Side-chain chemistry of a nanobody against spheroidene monooxygenase

How does a binder grip a surface where charged and greasy groups lie side by side? This site on spheroidene monooxygenase from Rhodobacterales mixes arginine, lysine and glutamate with leucine and valine, across helices, strands and loops. Covering nonpolar atoms generally pays, but every polar group taken from water needs a new partner.

The target sequence is: MQIVTLNLFRFDKASDKIWAFVMMGLARFRLKKIKNLEFWKLFGSGTGEGFTPIPNFGVYGVLCVWENENAARNALKNESLFKRYLSRASNTSTILMKPISSRGYWSGSQPFIPRKTNPEEFVAVLTRATIRWSKLRSFWSQAPDISDRIGRDKNVIFKIGLGEVPIRQQLTFSIWNNLEHMKKFAHHAGSHKDAIQKVRKGDWFSEELYARFNVVEVNGNFRDFNQKNRN

The starting nanobody (VHH) is: EVQLLESGGGLVQPGGSLRLSCAASGFDLSLYLMSWVRQAPGKGPEWVSGIDAYSGKTYYADSVKGRFTISRDNSKNTLYLQMNSLRAEDTAVYYCARNLSANNSDQYSYRGQGTLVTVSS

This is the structural model for those sequences.
């Protein structure tokens, strides 16, 4: 029943980038008023597909958790907030998905309600963390390498890094051909092993969440956010 | 009940035009990613065109770019495919579908019965 949406927006014109930056502060007032919206977060991105701490003022994201699919689809189509984003963006993608597993916390809550898996459908993986101030250098030194290894896997269709708060919070979002391939990569990859051991030893995060989703529908082309056409 | 009903197919000469229609019922067509898919005799399905739910952006397979135009009329809950400059290789059964992705996905939640387009002298 619960539907999670991730909207990705690229802005090219300077006026649209300024608007999008201001919306990081202002969109909350509209989001609070949307019926059947249970949880939401606003994101900026960084250079290197969001895997560096250097801001990319041209790429933004909005994650929403909806009570049901009708609520999600009607809001995405009809709410003035989403219409404004779509009208100003040069490239967009809208990903609708259903939670299949969730562990940890996001802003002190558990926003996702998992349901049955379909192992043959595309799987989205979301990891989100608040990085301890003292661990920022350790974390960001590993992030580009991990991103490179993920991007080389032929079963990864898409990846992006997003942040609620610059440098201190990192959300990694990826789409995979299926759950079995995602599990094989996570178990097998060398730099994943090294990073996992460093995280356990170093206690890098004050809060973390791991979630998996079945992808329901993708509007737009998420590859526009993953290719070398960024500026 | 979700239903998709295609119409407008027929026999046409090369270089001719046809307009296909897909009447949707049981759901609001404007809220979903919609596509046209075709299947020529003895071949697998081929994605032809799609239209995004929210942005309204349209997409086309390279084989039909510049000749075909997808559109929809939300007041009639109907999807259209205007086909111009038809060629023999466009002969196929054309299906209207609710798609998973505008990125050339051939996976569908629903499709109609299809309408036959024959391009022949």
């Amino acid at each position: 029943m619960q539907i999670v949406t991730l909207n990705l927006f690229r802005f090219d014109k300077a006026s649209d980038k300024i608007w999008a930056f201001v919306m990081m502060g202002l969109a909350r007032f509209r989001l609070k008023k949307i019926k059947n919206l249970e949880f939401w977060k606003l994101f900026g991105s960084g250079t290197g597909e969001g895997f560096t701490p250097i801001p990319n003022f041209g790429v933004y994201g909005v994650l929403c958790v909806w009570e049901n699919e009708n609520a999600a689809r009607n809001a995405l189509k009809n709410e003035s907030l989403f219409k404004r984003y779509l009208s100003r963006a040069s490239n967009t993608s809208t990903i609708l998905m259903k939670p299949i597993s969730s562990r940890g916390y996001w802003s002190g809550s558990q926003p996702f309600i998992p349901r049955k898996t379909n192992p043959e459908e595309f799987v989205a993986v979301l990891t989100r963390a608040t990085i301890r101030w003292s661990k920022l250098r350790s974390f960001w030194s590993q992030a580009p390498d991990i991103s490179d290894r993920i991007g080389r896997d032929k079963n990864v269709i898409f990846k992006i890094g997003l942040g609620e708060v610059p440098i201190r919070q990192q959300l990694t979002f990826s789409i995979w051909n299926n759950l079995e391939h995602m599990k094989k990569f996570a178990h097998h990859a060398g730099s994943h092993k090294d990073a996992i051991q460093k995280v356990r030893k170093g206690d890098w995060f004050s809060e973390e969440l791991y979630a998996r989703f079945n992808v329901v529908e993708v509007n737009g082309n998420f590859r526009d956010f993953n290719q070398k056409n960024r500026n | 009940e979700v239903q998709l009903l295609e119409s407008g197919g027929g026999l046409v000469q090369p270089g001719g035009s046809l307009r296909l229609s897909c009447a949707a019922s049981g759901f609001d067509l404007s809220l979903y990613l919609m596509s046209w898919v075709r299947q020529a005799p003895g071949k697998g399905p081929e994605w032809v065109s799609g239209i995004d739910a929210y942005s309204g952006k349209t997409y086309y397979a390279d084989s039909v770019k510049g000749r075909f135009t997808i559109s929809r009329d939300n007041s009639k809950n109907t999807l259209y495919l205007q086909m111009n400059s038809l060629r023999a290789e466009d002969t196929a059964v054309y299906y209207c579908a609710r798609n998973l992705s505008a990125n050339n996905s051939d996976q569908y939640s629903y499709r109609g019965q299809g309408t036959l387009v024959t391009v022949s002298s």

All structures and binding effects here are model predictions, and experiments might show otherwise. Residues are numbered sequentially along each chain, without an antibody numbering scheme. Every mutation is in the binder and is made on the reference, the best design so far, beginning with the starting nanobody.

1. Which tag fits the L31V variant: better, worse or tie? Prediction: Worse, by a wide margin. In CDR1, the binder's L31 lies against the target's helical residues R73, N74 and K77. Valine keeps the backbone hydrogen bond to R73 but no longer reaches N74, and the backbones of binder S30 and A53 lose their hydrogen bonds to target K77. Leucine's extra reach probably helps seat both CDR1 and CDR2.

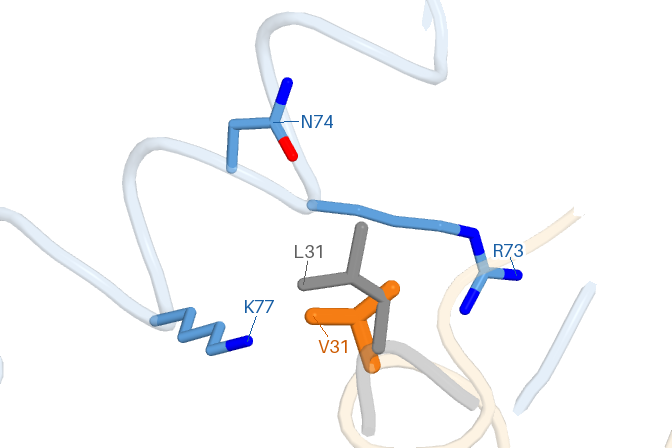
L31V beside target R73, N74 and K77, with the old side chain in gray, the new one in orange and target residues in blue. These views use one predicted model apiece and draw its polar contacts as dashes; the text follows the consensus of the predictions, so the two can differ.

2. Is binding up, down or flat after Y54R/S101D? Prediction: Sharply down. Y54, in CDR2, rests against target L76, K77, T94 and N219, while S101, in CDR3, only grazes target V218. The variant cannot be placed reliably, so its contacts are unknown. Arginine may sit poorly beside the positive K77, but either mutation could be responsible.

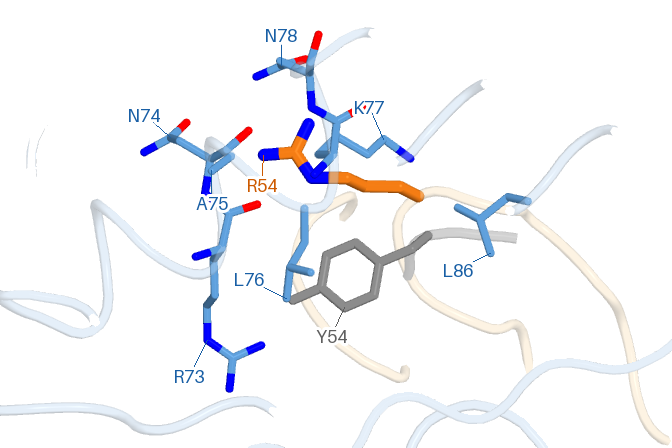
Y54R, overlaid on the reference pose, with target residues including R73, L76, K77 and L86.

3. True or false: would Y54N/Y59K cost the binder some binding? Prediction: True, much is lost. In the reference, the Y54 ring meets both helix and strand, whereas Y59, also in CDR2, merely brushes target G220 and N221. No trustworthy pose emerges for the variant. Losing the ring is a plausible cause, though this round cannot separate that from adding lysine.

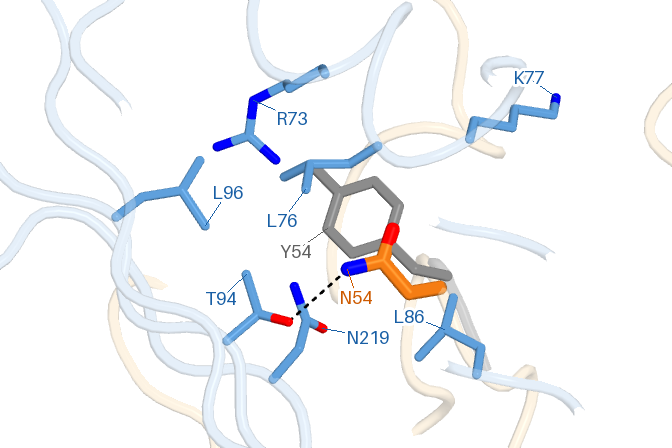
Y54N among target residues including L76, K77, T94 and N219.

4. Compared with the reference, does the L31N version bind better? Prediction: No, binding declines steeply. Leucine's contacts with target R73, N74 and K77 give way to an uncertain placement. Asparagine is close to leucine in size but polar, which suggests that this position needs a nonpolar surface to lay against the hydrocarbon stems of arginine and lysine.

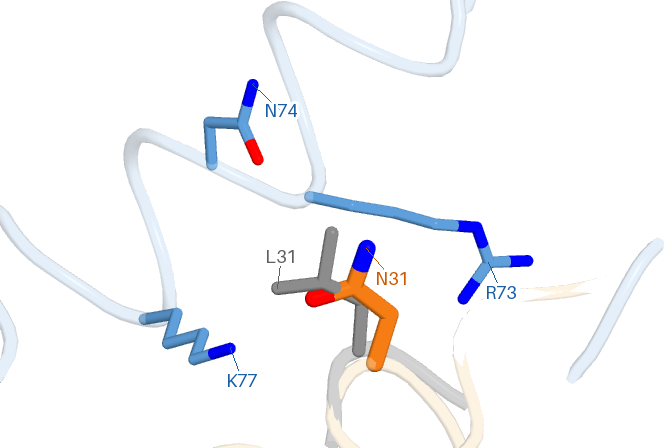
L31N next to target R73, N74 and K77.

5. Better, worse or tie: how would you tag L31Q? Prediction: Far worse. Glutamine is longer than asparagine, yet it too yields no dependable pose against the helix that leucine contacts. Taken together, the substitutions at binder position 31 imply that reach and nonpolar character both matter. The starting design remains the reference.

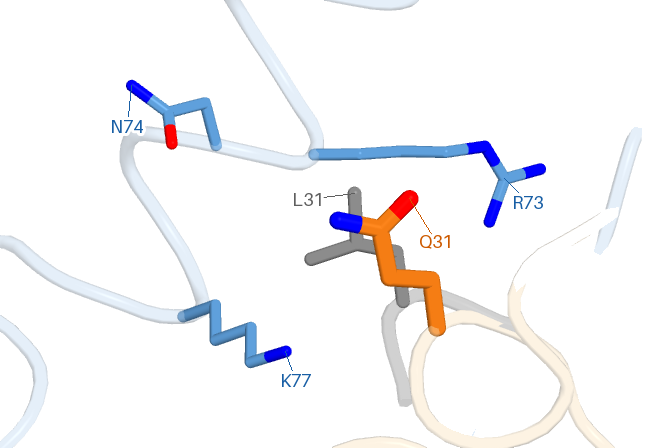
L31Q alongside target R73, N74 and K77.

6. Up, down or flat: where does binding go with Y54F? Prediction: Up. Phenylalanine keeps tyrosine's contacts with target L76, K77, T94 and N219 and, in this model, adds R73 and L96. In CDR3, binder L100 also gains contact with target F122, V215 and V216. Only a hydroxyl is removed, so the plain ring probably settles more easily into these partly nonpolar surroundings. Y54F is carried forward.

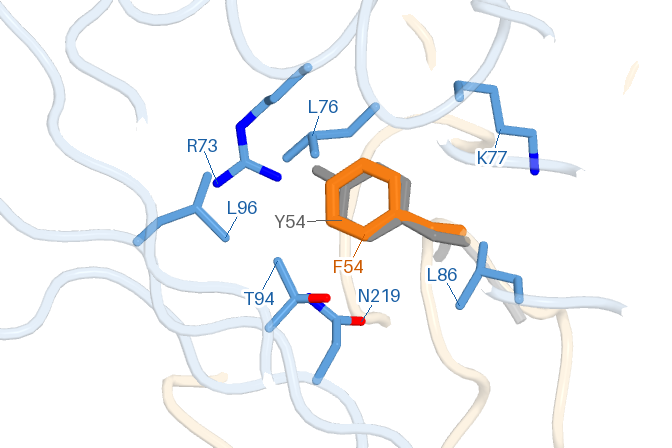
Y54F amid target R73, L76, K77, L86, T94, L96 and N219.

7. Is it true or false that D52L/F54S would weaken binding? Prediction: True, and severely. In CDR2, D52 leans on target N219 and hydrogen-bonds to the backbone of target G220. Leucine's side chain cannot form that bond, and serine offers little of the surface that F54 presents to the helix. The variant's pose is unresolved, and either change may contribute.

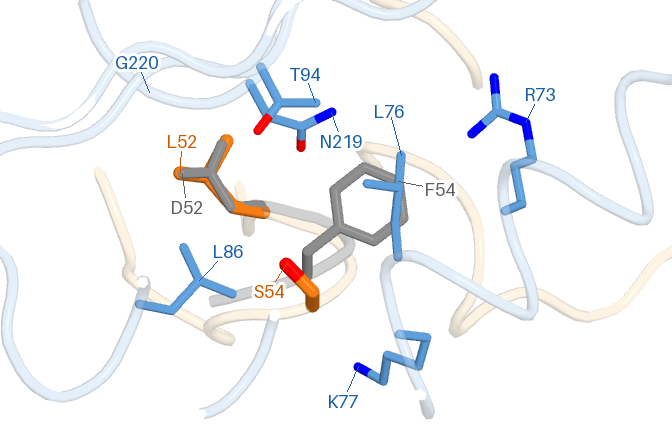
D52L/F54S, overlaid on the reference pose, with target residues including L76, K77, N219 and G220.

8. Can you tell whether L33V improves on the reference? Prediction: Yes, binding improves. At this CDR1 position, leucine and valine both touch the target's strand residue E217 and hydrogen-bond to it through their backbone. Elsewhere, binder L100 loses contact with target V216. A compact side chain may fit more comfortably, but the contacts do not explain the gain. The reference is now L33V/Y54F.

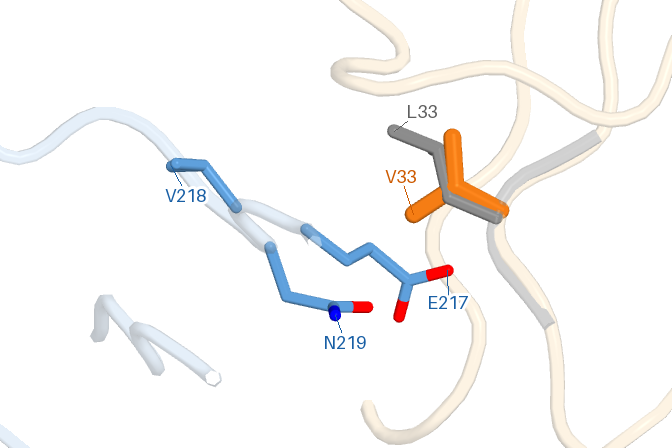
L33V beside target E217, V218 and N219.

9. Does F54N earn the tag better, worse or tie? Prediction: Much worse. Asparagine makes a backbone hydrogen bond to target N219 but gives up the ring's packing against target R73, L76, K77, T94 and N219. This time the mutation stands alone, and it suggests that a polar link cannot replace a broad aromatic surface.

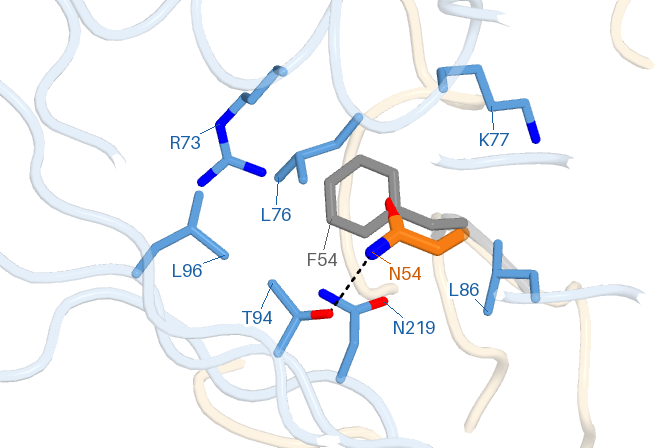
F54N with target residues including R73, L76, K77, T94 and N219.

10. After S30D/N99T, is binding up, down or flat? Prediction: Up. In CDR1, S30 only skims target K77, whereas aspartate settles against it. In CDR3, position 99 has marginal contact with target E217 both before and after. A negative charge near lysine is a reasonable explanation, but neither mutation is tested alone, so the gain belongs to the pair. Both join the reference.

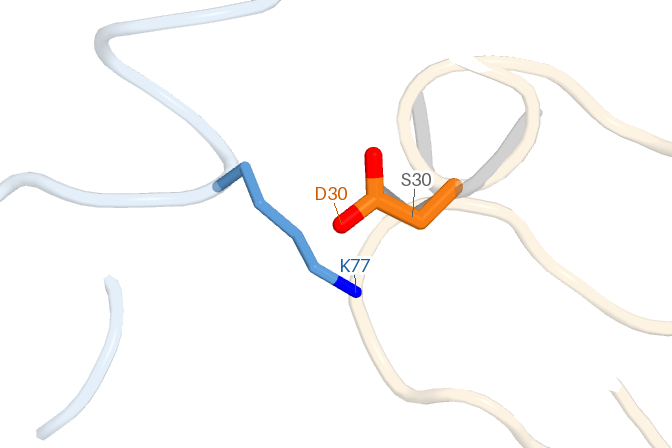
S30D next to target K77.

11. True or false: would the binder give up some binding with D52N? Prediction: True, a great deal. Asparagine still touches target N219, but the hydrogen bond to the G220 backbone disappears, as does the bond from binder A53 to target K77. Binder D30 trades its packing against K77 for a salt bridge, apparently too little to compensate. Since the shape hardly changes, the carboxylate of D52, a strong hydrogen-bond acceptor, is probably what counts.

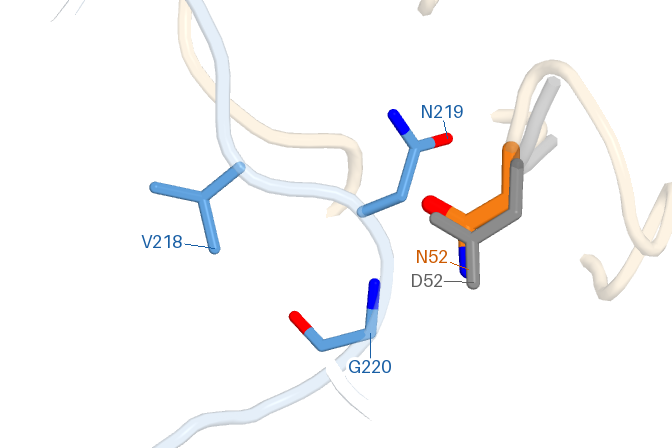
D52N alongside target V218, N219 and G220.

12. Set against the reference, does Y32K/A102M show improved binding? Prediction: No, it declines greatly. Y32, in CDR1, lies against target R73; lysine keeps that contact but brings positive charges together. In CDR3, A102 just reaches target V218, and methionine only brushes V218 and G220. Among other shifts, binder L31 stops packing against target R73, and binder L100 exchanges target E217 for V216. Repulsion is a likely contributor, although methionine may share the blame.

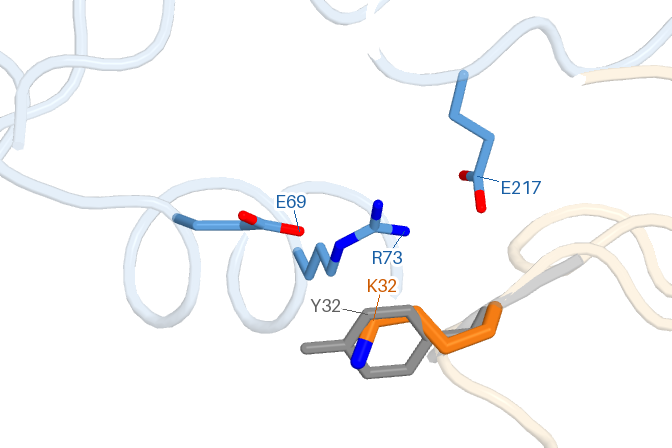
Y32K near target E69, R73 and E217.

13. What is your tag for V33Y: better, worse or tie? Prediction: Worse, by a long way. Tyrosine retains valine's packing and backbone bond with target E217. Binder L100 regains target V216, but binder A53 loses its backbone hydrogen bond to target K77. The bulky ring may nudge CDR2 out of place, and a preference for small size would also fit valine's advantage over leucine.

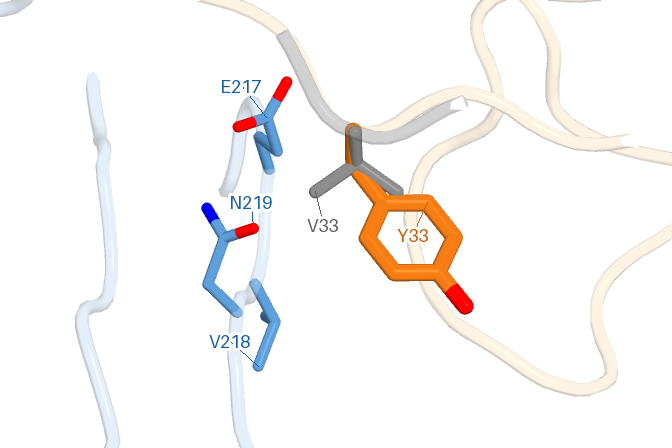
V33Y beside target E217, V218 and N219.

14. Does S55G leave binding up, down or flat? Prediction: About flat. Serine and glycine alike make only glancing contact with target L86, so this CDR2 side chain seems to contribute little. Binder D30 gains a salt bridge to target K77, and binder F54 a backbone hydrogen bond to target N219, without a clear benefit. The reference keeps S55.

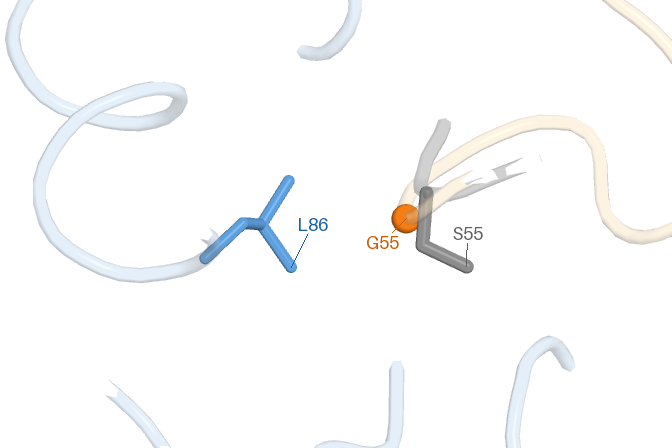
S55G near target L86.

The best design overall carries S30D/L33V/Y54F/N99T and is predicted to bind far better than the starting nanobody.

Its sequence is: EVQLLESGGGLVQPGGSLRLSCAASGFDLDLYVMSWVRQAPGKGPEWVSGIDAFSGKTYYADSVKGRFTISRDNSKNTLYLQMNSLRAEDTAVYYCARTLSANNSDQYSYRGQGTLVTVSS

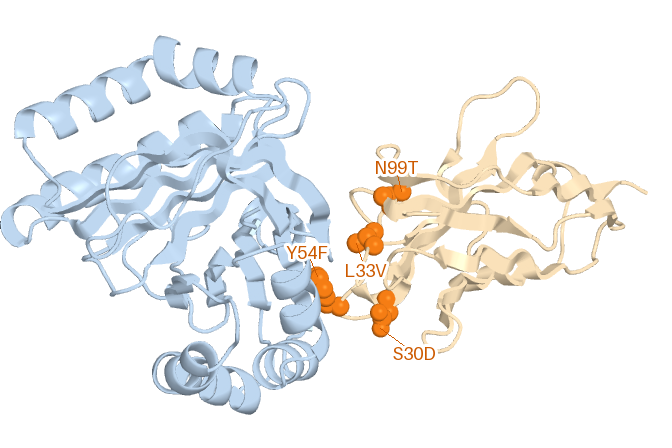
The whole final complex, with the target in pale blue, the binder in pale orange and the side chains that differ from the start as orange spheres.

So what does this target want from a binder? Against its helix at R73 to K77, the predictions favor leucine at binder position 31 and phenylalanine at 54, with tyrosine retained at 32. Aspartate at binder position 30, beside target K77, is favored in company with threonine at 99.

Along the target's strand and loop from V215 to G220, the predictions favor a compact valine at binder position 33 and an aspartate at 52 that bonds to the target backbone. Binder L100, never varied, lies against target F122, V215 and E217 and pairs backbone to backbone with V218.

The predictions argue against a shorter or polar side chain at binder position 31, a bulky ring at 33, a neutral amide at 52 and loss of the ring at 54. More tentatively, since the evidence comes from paired mutations, they discourage adding positive charge beside target R73 and K77.